Reading a minibinder interface on a 2Fe-2S ferredoxin-type protein

The starting design was a 68-residue minibinder that laid two helices, and the loop between them, against surface loops of a 2Fe-2S ferredoxin-type domain-containing protein. All structures and binding effects described here were computed, and none was measured.

Target sequence: MASHKVTLRLSQGIQVPFHSELHSCLLEALEDSRIPAEYQCREGYCGSCRVTLLKGKVGYKQHPLAFIQQGEILPCCCHPLSDIEIA

Starting binder sequence: SDFERLILVYLMHEEMYKDGKFSSKESYKKNVRLNAEYAYEVIKKSKSKDKISELKTIELILKEIKNQ

Here is the predicted structure of the unmutated complex.
């Protein structure tokens, strides 16, 4: 059971809670806090949900198929491993 | 291979678009472009035996999606 703070740089530093017992991925935590987030497939192959990871670390239960650059994450299929900041 | 991965992603995007699962044509085009551009950079730095032909194929994908 893990809890982390997710800081939204582009929303003036608003912090969103992530709780591993409630959220299977970062996107679910954003949705629970009513943060608008882009997505299409929710499975990691399209990349529509790409955001920049500014601080912290995330993990993936399965490596996403979509190509991403260093510093990018896919909220639909990743989960925080620490407090993180995204933009 | 990274090229085979891109081709799979590309075909999945085409099927998703045909099924009306993208919110817009622009969202479809953006995601195809980003995947192809990122794969291009990965393959350019790789030691793939077919690098030249793979990169040319990716360039054609990028040209095609730009013209849609």
């Amino acid at each position: 059971m893990a809890s982390h703070k997710v800081t939204l740089r582009l929303s003036q530093g608003i912090q969103v809670p992530f709780h591993s017992e409630l959220h299977s991925c970062l996107l679910e935590a954003l949705e629970d806090s009513r943060i608008p987030a882009e997505y299409q497939c929710r499975e990691g192959y399209c990349g529509s949900c790409r955001v920049t990871l500014l601080k912290g670390k995330v993990g993936y239960k399965q490596h996403p198929l979509a190509f991403i650059q260093q510093g990018e994450i896919l909220p639909c299929c990743c989960h925080p491993l620490s407090d993180i900041e995204i933009a | 291979s990274d090229f085979e991965r891109l081709i799979l992603v590309y075909l999945m995007h085409e099927e998703m678009y045909k099924d009306g699962k993208f919110s817009s044509k622009e969202s479809y085009k953006k995601n195809v472009r980003l995947n192809a551009e990122y794969a291009y950079e990965v393959i350019k730095k790789s030691k793939s035996k077919d690098k030249i032909s793979e990169l040319k194929t990716i360039e054609l994908i990028l040209k095609e999606i730009k013209n849609q």

On the binder's first helix, Arg5, Leu6, Leu8 and Val9 gathered around the target's Leu65 and Phe67, while Met12, His13 and Met16 covered its Gln40, Cys41, Tyr45 and Cys46. The binder's loop met target Gln40 through Phe22 and Ser23. On the second helix, Asn31, Leu34 and Asn35 faced the polar region around target Ser48 and Arg50, and Tyr38 and Ala39 closed in on target Phe67.

Round 1 combined Lys21Leu, Asn31Glu, Asn35Phe and Ala39Val in the binder. Lys21 had grazed target Gln40, and Ala39 had rested on target Phe67. Asn31 had hydrogen-bonded to target Ser48 and Arg50, and Asn35 to target Arg50 and the backbone of Cys46 and Phe67. With these mutations in place, the binder was predicted to fall far short of the starting design. No reliable bound structure emerged. Disrupting the asparagines' hydrogen bonds was a plausible cause, but no single mutation could be blamed.

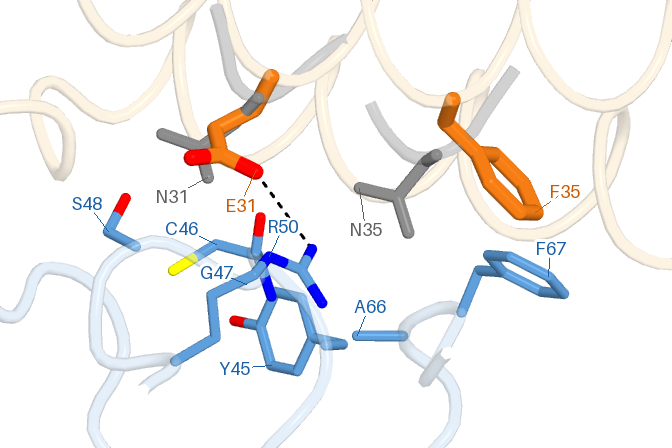
Asn31Glu and Asn35Phe, with old side chains in gray and new ones in orange, beside target Tyr45, Cys46, Ser48, Arg50 and Phe67 in blue. In every panel, a dashed line is a polar contact in that particular model; the description keeps to bonds found in a majority of the models.

Round 2 tried Asn31Asp alone, replacing the amide that had bonded to target Ser48 and Arg50. The variant seemed, in prediction, to bind more strongly than the starting design, and it became the best design so far. Asp31 still lay against Ser48 and hydrogen-bonded to it, though the bonds to that residue's backbone and to Arg50 were gone. The contacts alone did not explain the gain; perhaps a negative charge suited the neighborhood of the positive Arg50.

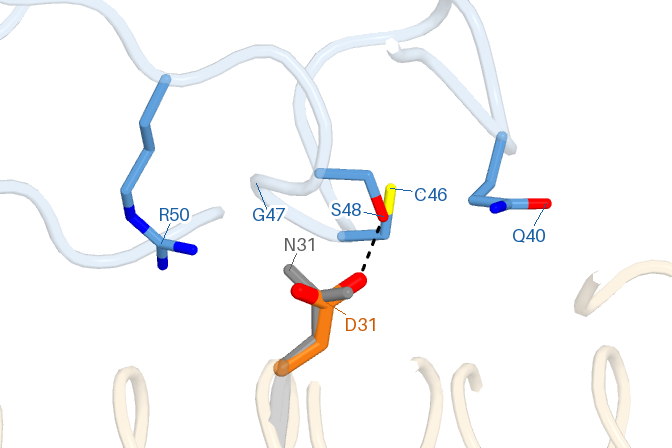
Asn31Asp beside target Gln40, Cys46, Ser48 and Arg50.

Round 3 introduced Arg5Gln. The arginine had lain against target Leu65 and Phe67 and hydrogen-bonded to the backbone of Pro64, Leu65 and Ala66. Its replacement stood below the best design so far in predicted binding and was set aside. Gln5 preserved the packing but bonded only to the Leu65 backbone, probably because a shorter side chain with fewer hydrogen-bond donors could not span the same stretch of loop.

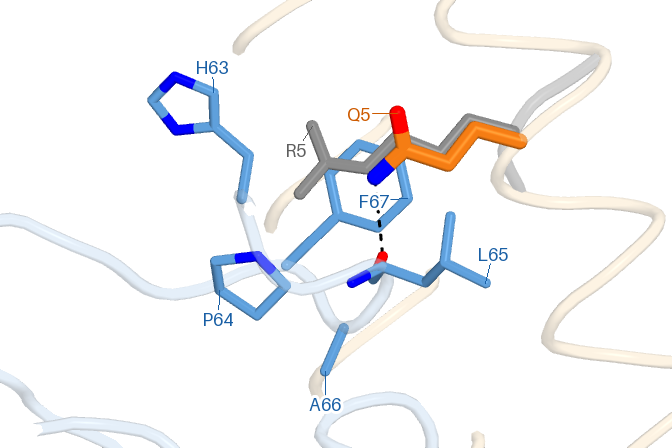
Arg5Gln beside the target segment from His63 to Phe67.

Round 4 brought together Arg5Met, Val9Ile, Lys21Ile and Leu34Ser. Arg5 had held the target backbone from Pro64 to Ala66, Val9 had touched target Leu65, Lys21 had brushed target Gln40, and Leu34 had leaned on target Arg50. The result was a large loss of predicted affinity. The variant could not be placed with confidence. Methionine cannot donate arginine's hydrogen bonds, and serine offers less packing surface than leucine, so either might have contributed.

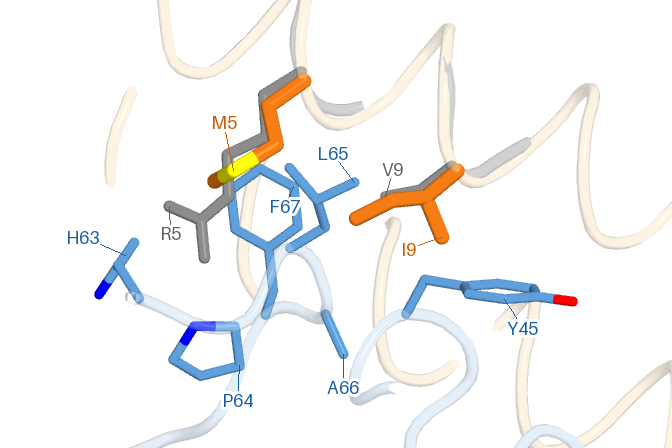
Arg5Met and Val9Ile, with the variant laid onto the earlier design's pose, near target Tyr45 and His63 to Phe67.

Round 5 made Ser27Pro, Lys30Arg, Asp31His and Ile43Phe. Asp31 had bonded to target Ser48, Ser27 had only skimmed target Gln40, and the other two had no lasting contact. Carrying this set, the binder was expected to perform far worse than the best design so far. Its position on the target was uncertain. Proline may have disturbed the helix, or histidine may have undone the benefit of aspartate, but the effects were not separated.

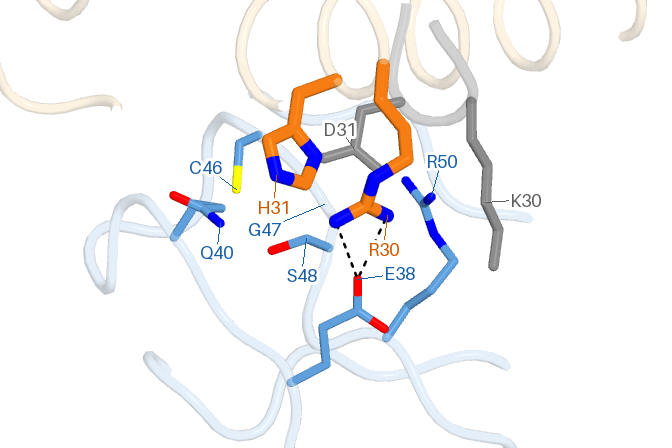
Asp31His and Lys30Arg near target Glu38, Gln40, Ser48 and Arg50.

Round 6 combined Arg5Gln, Met12Leu, Phe22Tyr and Tyr38Arg. Arg5 had bonded to the target backbone around Leu65, Met12 had covered target Tyr45, and Phe22 had met target Gln40. Tyr38 had lain along target Phe67, Ile68 and Gln69 and hydrogen-bonded to Glu72. The modelled variant appeared to bind far more strongly than the best design so far, and all four mutations were carried forward.

Arg38 kept the tyrosine's packing, hydrogen-bonded to Gln69 and formed a salt bridge with Glu72, despite lying near the like charge of target Arg50. Leu12 and Tyr22 kept their predecessors' partners, and Gln5 again bonded only to Leu65. Binder Val9 now reached Tyr45, and binder Asp2 and Asn35 settled against Phe67, although Asn35 lost its bonds to target Cys46 and Arg50. The salt bridge was an attractive explanation, but this round did not isolate it. Arg5Gln had been unfavorable alone, a reminder that a successful set need not consist entirely of helpful mutations.

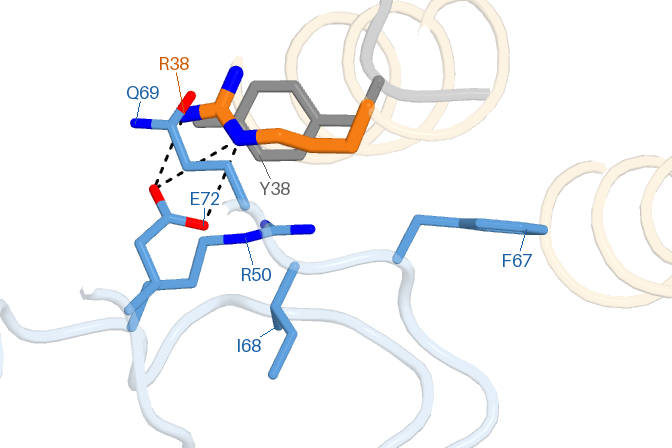
Tyr38Arg beside target Arg50, Phe67, Ile68, Gln69 and Glu72.

Round 7 tested Leu6Met, at a leucine that had touched target Phe67. In predicted binding it stood about level with the best design so far, and it was not kept. Met6 met the same ring, while binder Val9 lost touch with target Tyr45. Either hydrophobic side chain apparently served at this position.

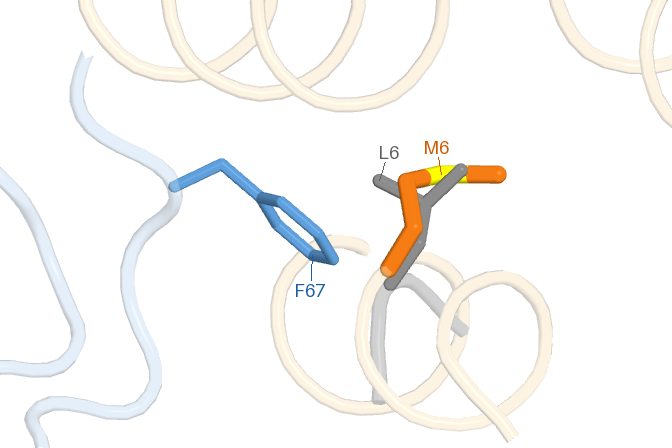
Leu6Met beside target Phe67.

Round 8 made Ser27Lys, at a second-helix serine that had no persistent contact with the target. The mutation brought a gain in predicted affinity and was carried forward. Lys27 found no steady partner either, and binder Val42 lost a contact with target Phe67, so the contacts did not account for the improvement. An effect on helix stability or long-range electrostatics was possible.

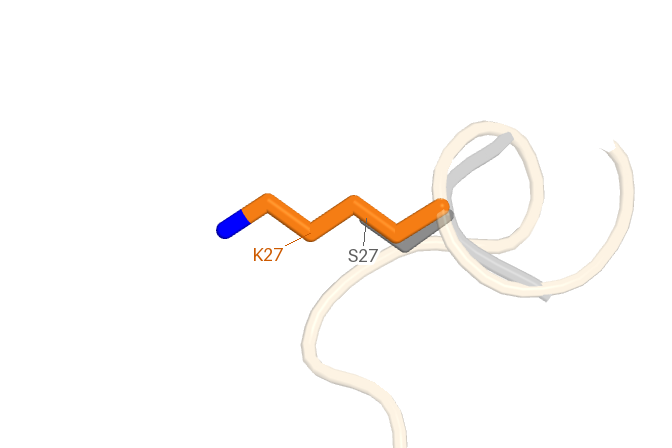
Ser27Lys, with no target residue close enough to be drawn.

Round 9 introduced Ala39Ile, where alanine's methyl group had sat against target Phe67. With isoleucine there, the binder was predicted to trail the best design so far by a wide margin. No dependable binding arrangement was found. The bulky, branched side chain probably needed more room than the ring left it.

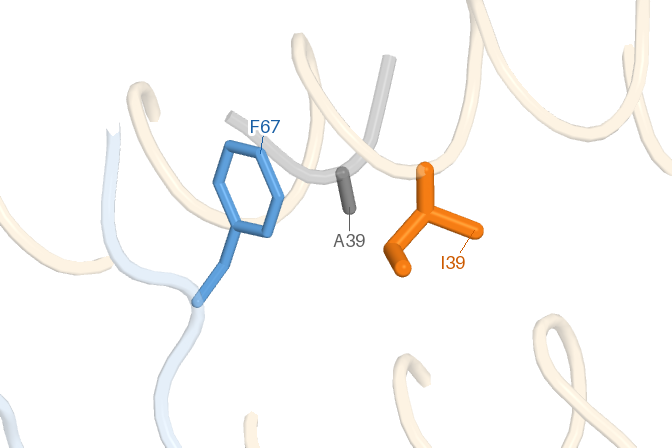
Ala39Ile beside target Phe67.

Round 10 tried Tyr22Ala in the binder's loop, where the aromatic ring had rested on target Gln40. The computed variant seemed to bind far less strongly than the best design so far. Ala22 scarcely reached Gln40, and contacts shifted elsewhere: binder Ser23 gained a backbone hydrogen bond to Gln40, but binder His13 lost its bond to target Cys46, and Asp2 and Val9 left target Phe67 and Tyr45, respectively. The ring may therefore have helped seat the first helix as well as cover Gln40.

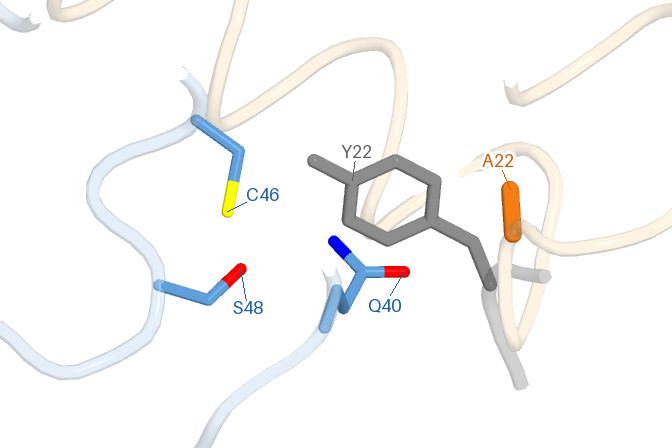
Tyr22Ala near target Gln40, Cys46 and Ser48.

Round 11 tested Asn35Asp. The asparagine had touched target Phe67 and hydrogen-bonded to its backbone. Set against the best design so far, the variant ranked far lower in predicted binding. It yielded no trustworthy complex. Asparagine can donate a hydrogen bond to a backbone carbonyl and aspartate cannot, so the mutation may have left a charge poorly satisfied within the interface. The same exchange had been favored at position 31, which showed how much the surroundings mattered.

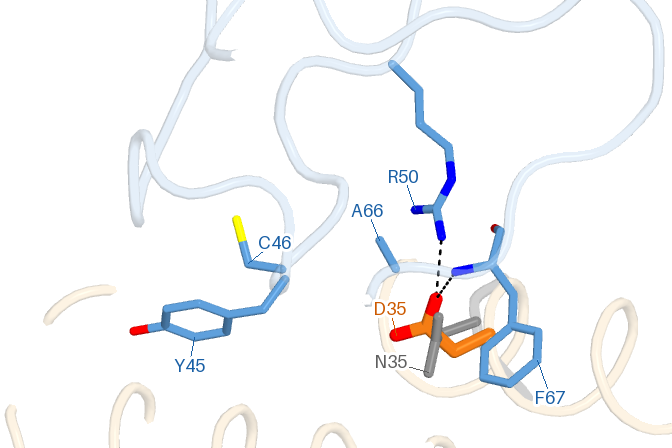
Asn35Asp among target Tyr45, Cys46, Arg50, Ala66 and Phe67.

Round 12 made Ala39Leu, again at the alanine facing target Phe67. Predicted affinity dropped steeply. Leu39 did contact the ring, but binder Arg38 lost its hydrogen bond to target Gln69, and binder Met16 came away from target Cys46. Together with the isoleucine result, this suggested that extra bulk here kept the two surfaces from fitting closely.

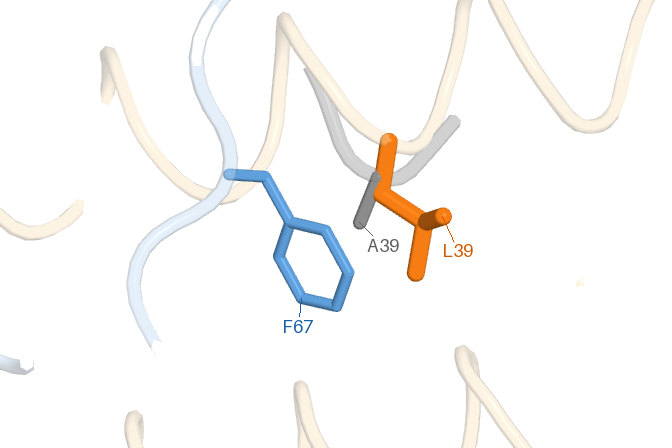
Ala39Leu beside target Phe67.

Round 13 combined Asp2Ile, Gln5Leu, Asp31Tyr and Ala39Ile. Asp2, Gln5 and Ala39 had all touched target Phe67, with Gln5 also bonding to the target's Leu65 backbone, while Asp31 had bonded to target Ser48. With these four in place, the binder was expected to do far worse than the best design so far. No convincing placement emerged. Ala39Ile had been enough for a large predicted loss by itself, so little could be concluded about the others.

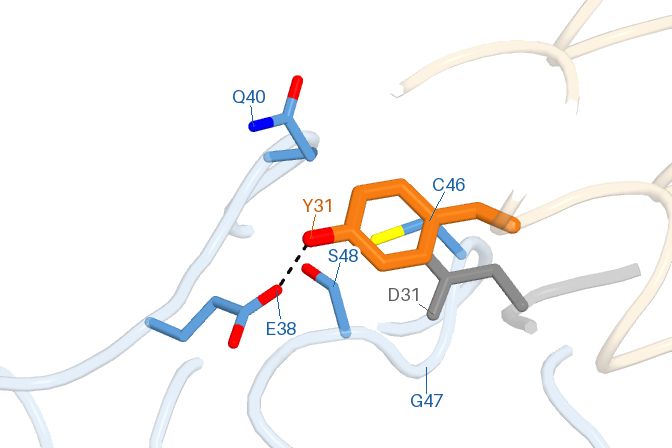
Asp31Tyr near target Glu38, Gln40, Cys46 and Ser48.

Round 14 tried Arg38Gln. The arginine had stretched along target Phe67, Ile68 and Gln69, hydrogen-bonding to Gln69 and pairing with Glu72. In the model, this variant appeared to bind much more weakly than the best design so far. Gln38 retained the packing but neither polar interaction, and binder Asp2, Met16 and Asn35 lost some packing of their own. This single mutation supported the inference that arginine's charge and reach had mattered in round 6.

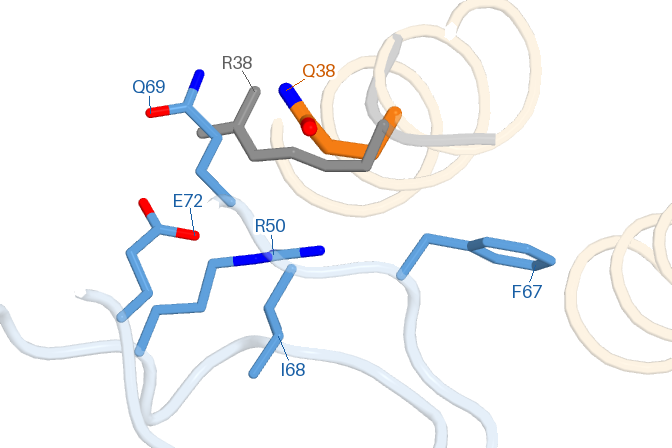
Arg38Gln beside target Arg50, Phe67, Ile68, Gln69 and Glu72.

Round 15 introduced Gln5Met, where glutamine had touched target Leu65 and Phe67 and bonded to the Leu65 backbone. Its predicted standing was below that of the best design so far. Met5 kept the packing without the hydrogen bond. Both single mutations at this position, arginine to glutamine and glutamine to methionine, thus suggested a cost to giving up bonds with the target backbone.

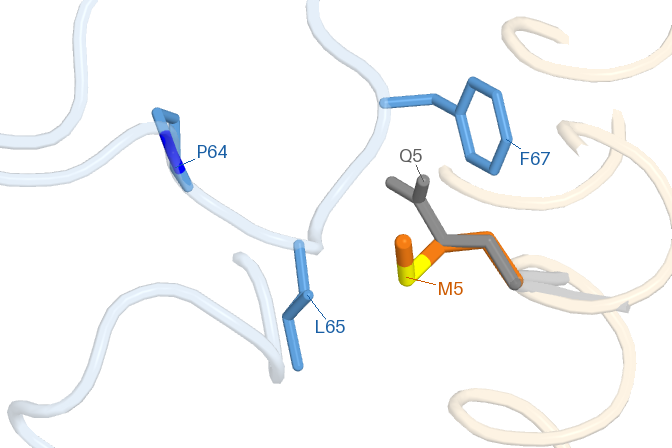
Gln5Met beside target Pro64, Leu65 and Phe67.

Round 16 tested Lys21Arg, at the loop lysine that had only grazed target Gln40. Predicted affinity was about unchanged, and the lysine stayed. Arg21 hydrogen-bonded to the Gln40 backbone, and binder Val42 touched target Phe67. A bond at the rim of an interface competes with water, which may be why this one brought no clear benefit.

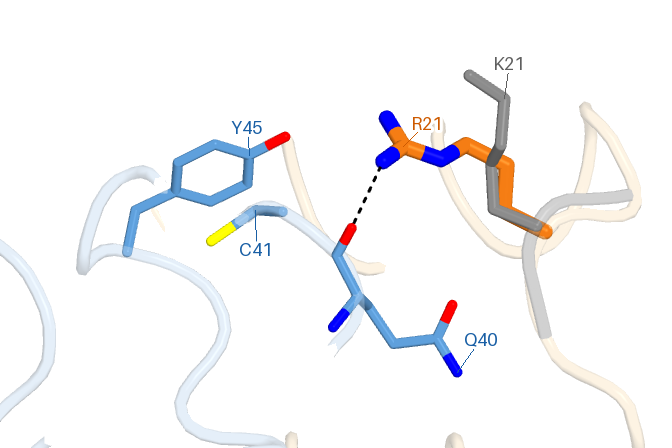
Lys21Arg near target Gln40, Cys41 and Tyr45.

Round 17 made Val9Ile, at a valine that had sat against target Tyr45 and Leu65. With this mutation, the binder was predicted to roughly match the best design so far, which was retained. Ile9 additionally reached target Phe67, while binder Asn35 traded its packing on that ring for hydrogen bonds to target Arg50 and the backbone of Tyr45 and Cys46. The site apparently had room for another methyl group, but added contacts did not translate into stronger predicted binding.

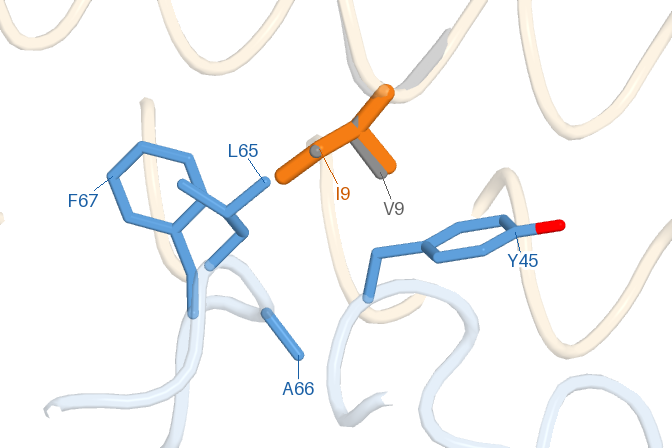
Val9Ile beside target Tyr45, Leu65, Ala66 and Phe67.

The best design overall came from round 8 and carried Arg5Gln, Met12Leu, Phe22Tyr, Ser27Lys, Asn31Asp and Tyr38Arg. Its interface was modelled with confidence, and its predicted binding was far better than that of the starting design.

Final binder sequence: SDFEQLILVYLLHEEMYKDGKYSSKEKYKKDVRLNAERAYEVIKKSKSKDKISELKTIELILKEIKNQ

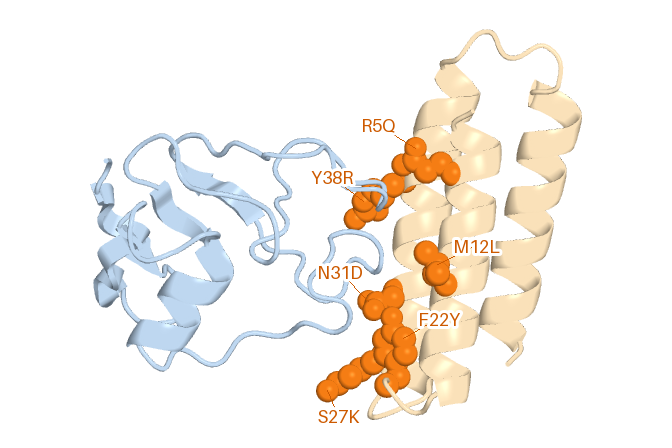
The whole final complex, with the target in pale blue, the binder in pale orange and the side chains that differ from the start as orange spheres.

Taken together, the predictions favored a binder that fitted closely around target Phe67 and made polar contacts with the surrounding loops. On the binder's second helix, that meant a small alanine at 39, a long, positive arginine at 38 reaching target Gln69 and Glu72, a neutral asparagine at 35 for the target backbone, and an aspartate at 31 beside target Ser48. Lysine at 27 was also favored, for reasons the contacts did not reveal. In the loop, an aromatic ring at 22 covered target Gln40. On the first helix, the predictions preferred a hydrogen-bond donor at 5, where arginine beat glutamine in the only direct comparison, while hydrophobic residues at 6, 9, 12 and 16 covered target Tyr45, Leu65 and Phe67, and His13 bonded to target Cys46. Conservative exchanges at 6, 9 and 21 made little difference. The predictions argued against adding bulk at 39, placing a negative charge at 35, removing the ring at 22, neutralizing 38, or giving up the backbone hydrogen bond at 5.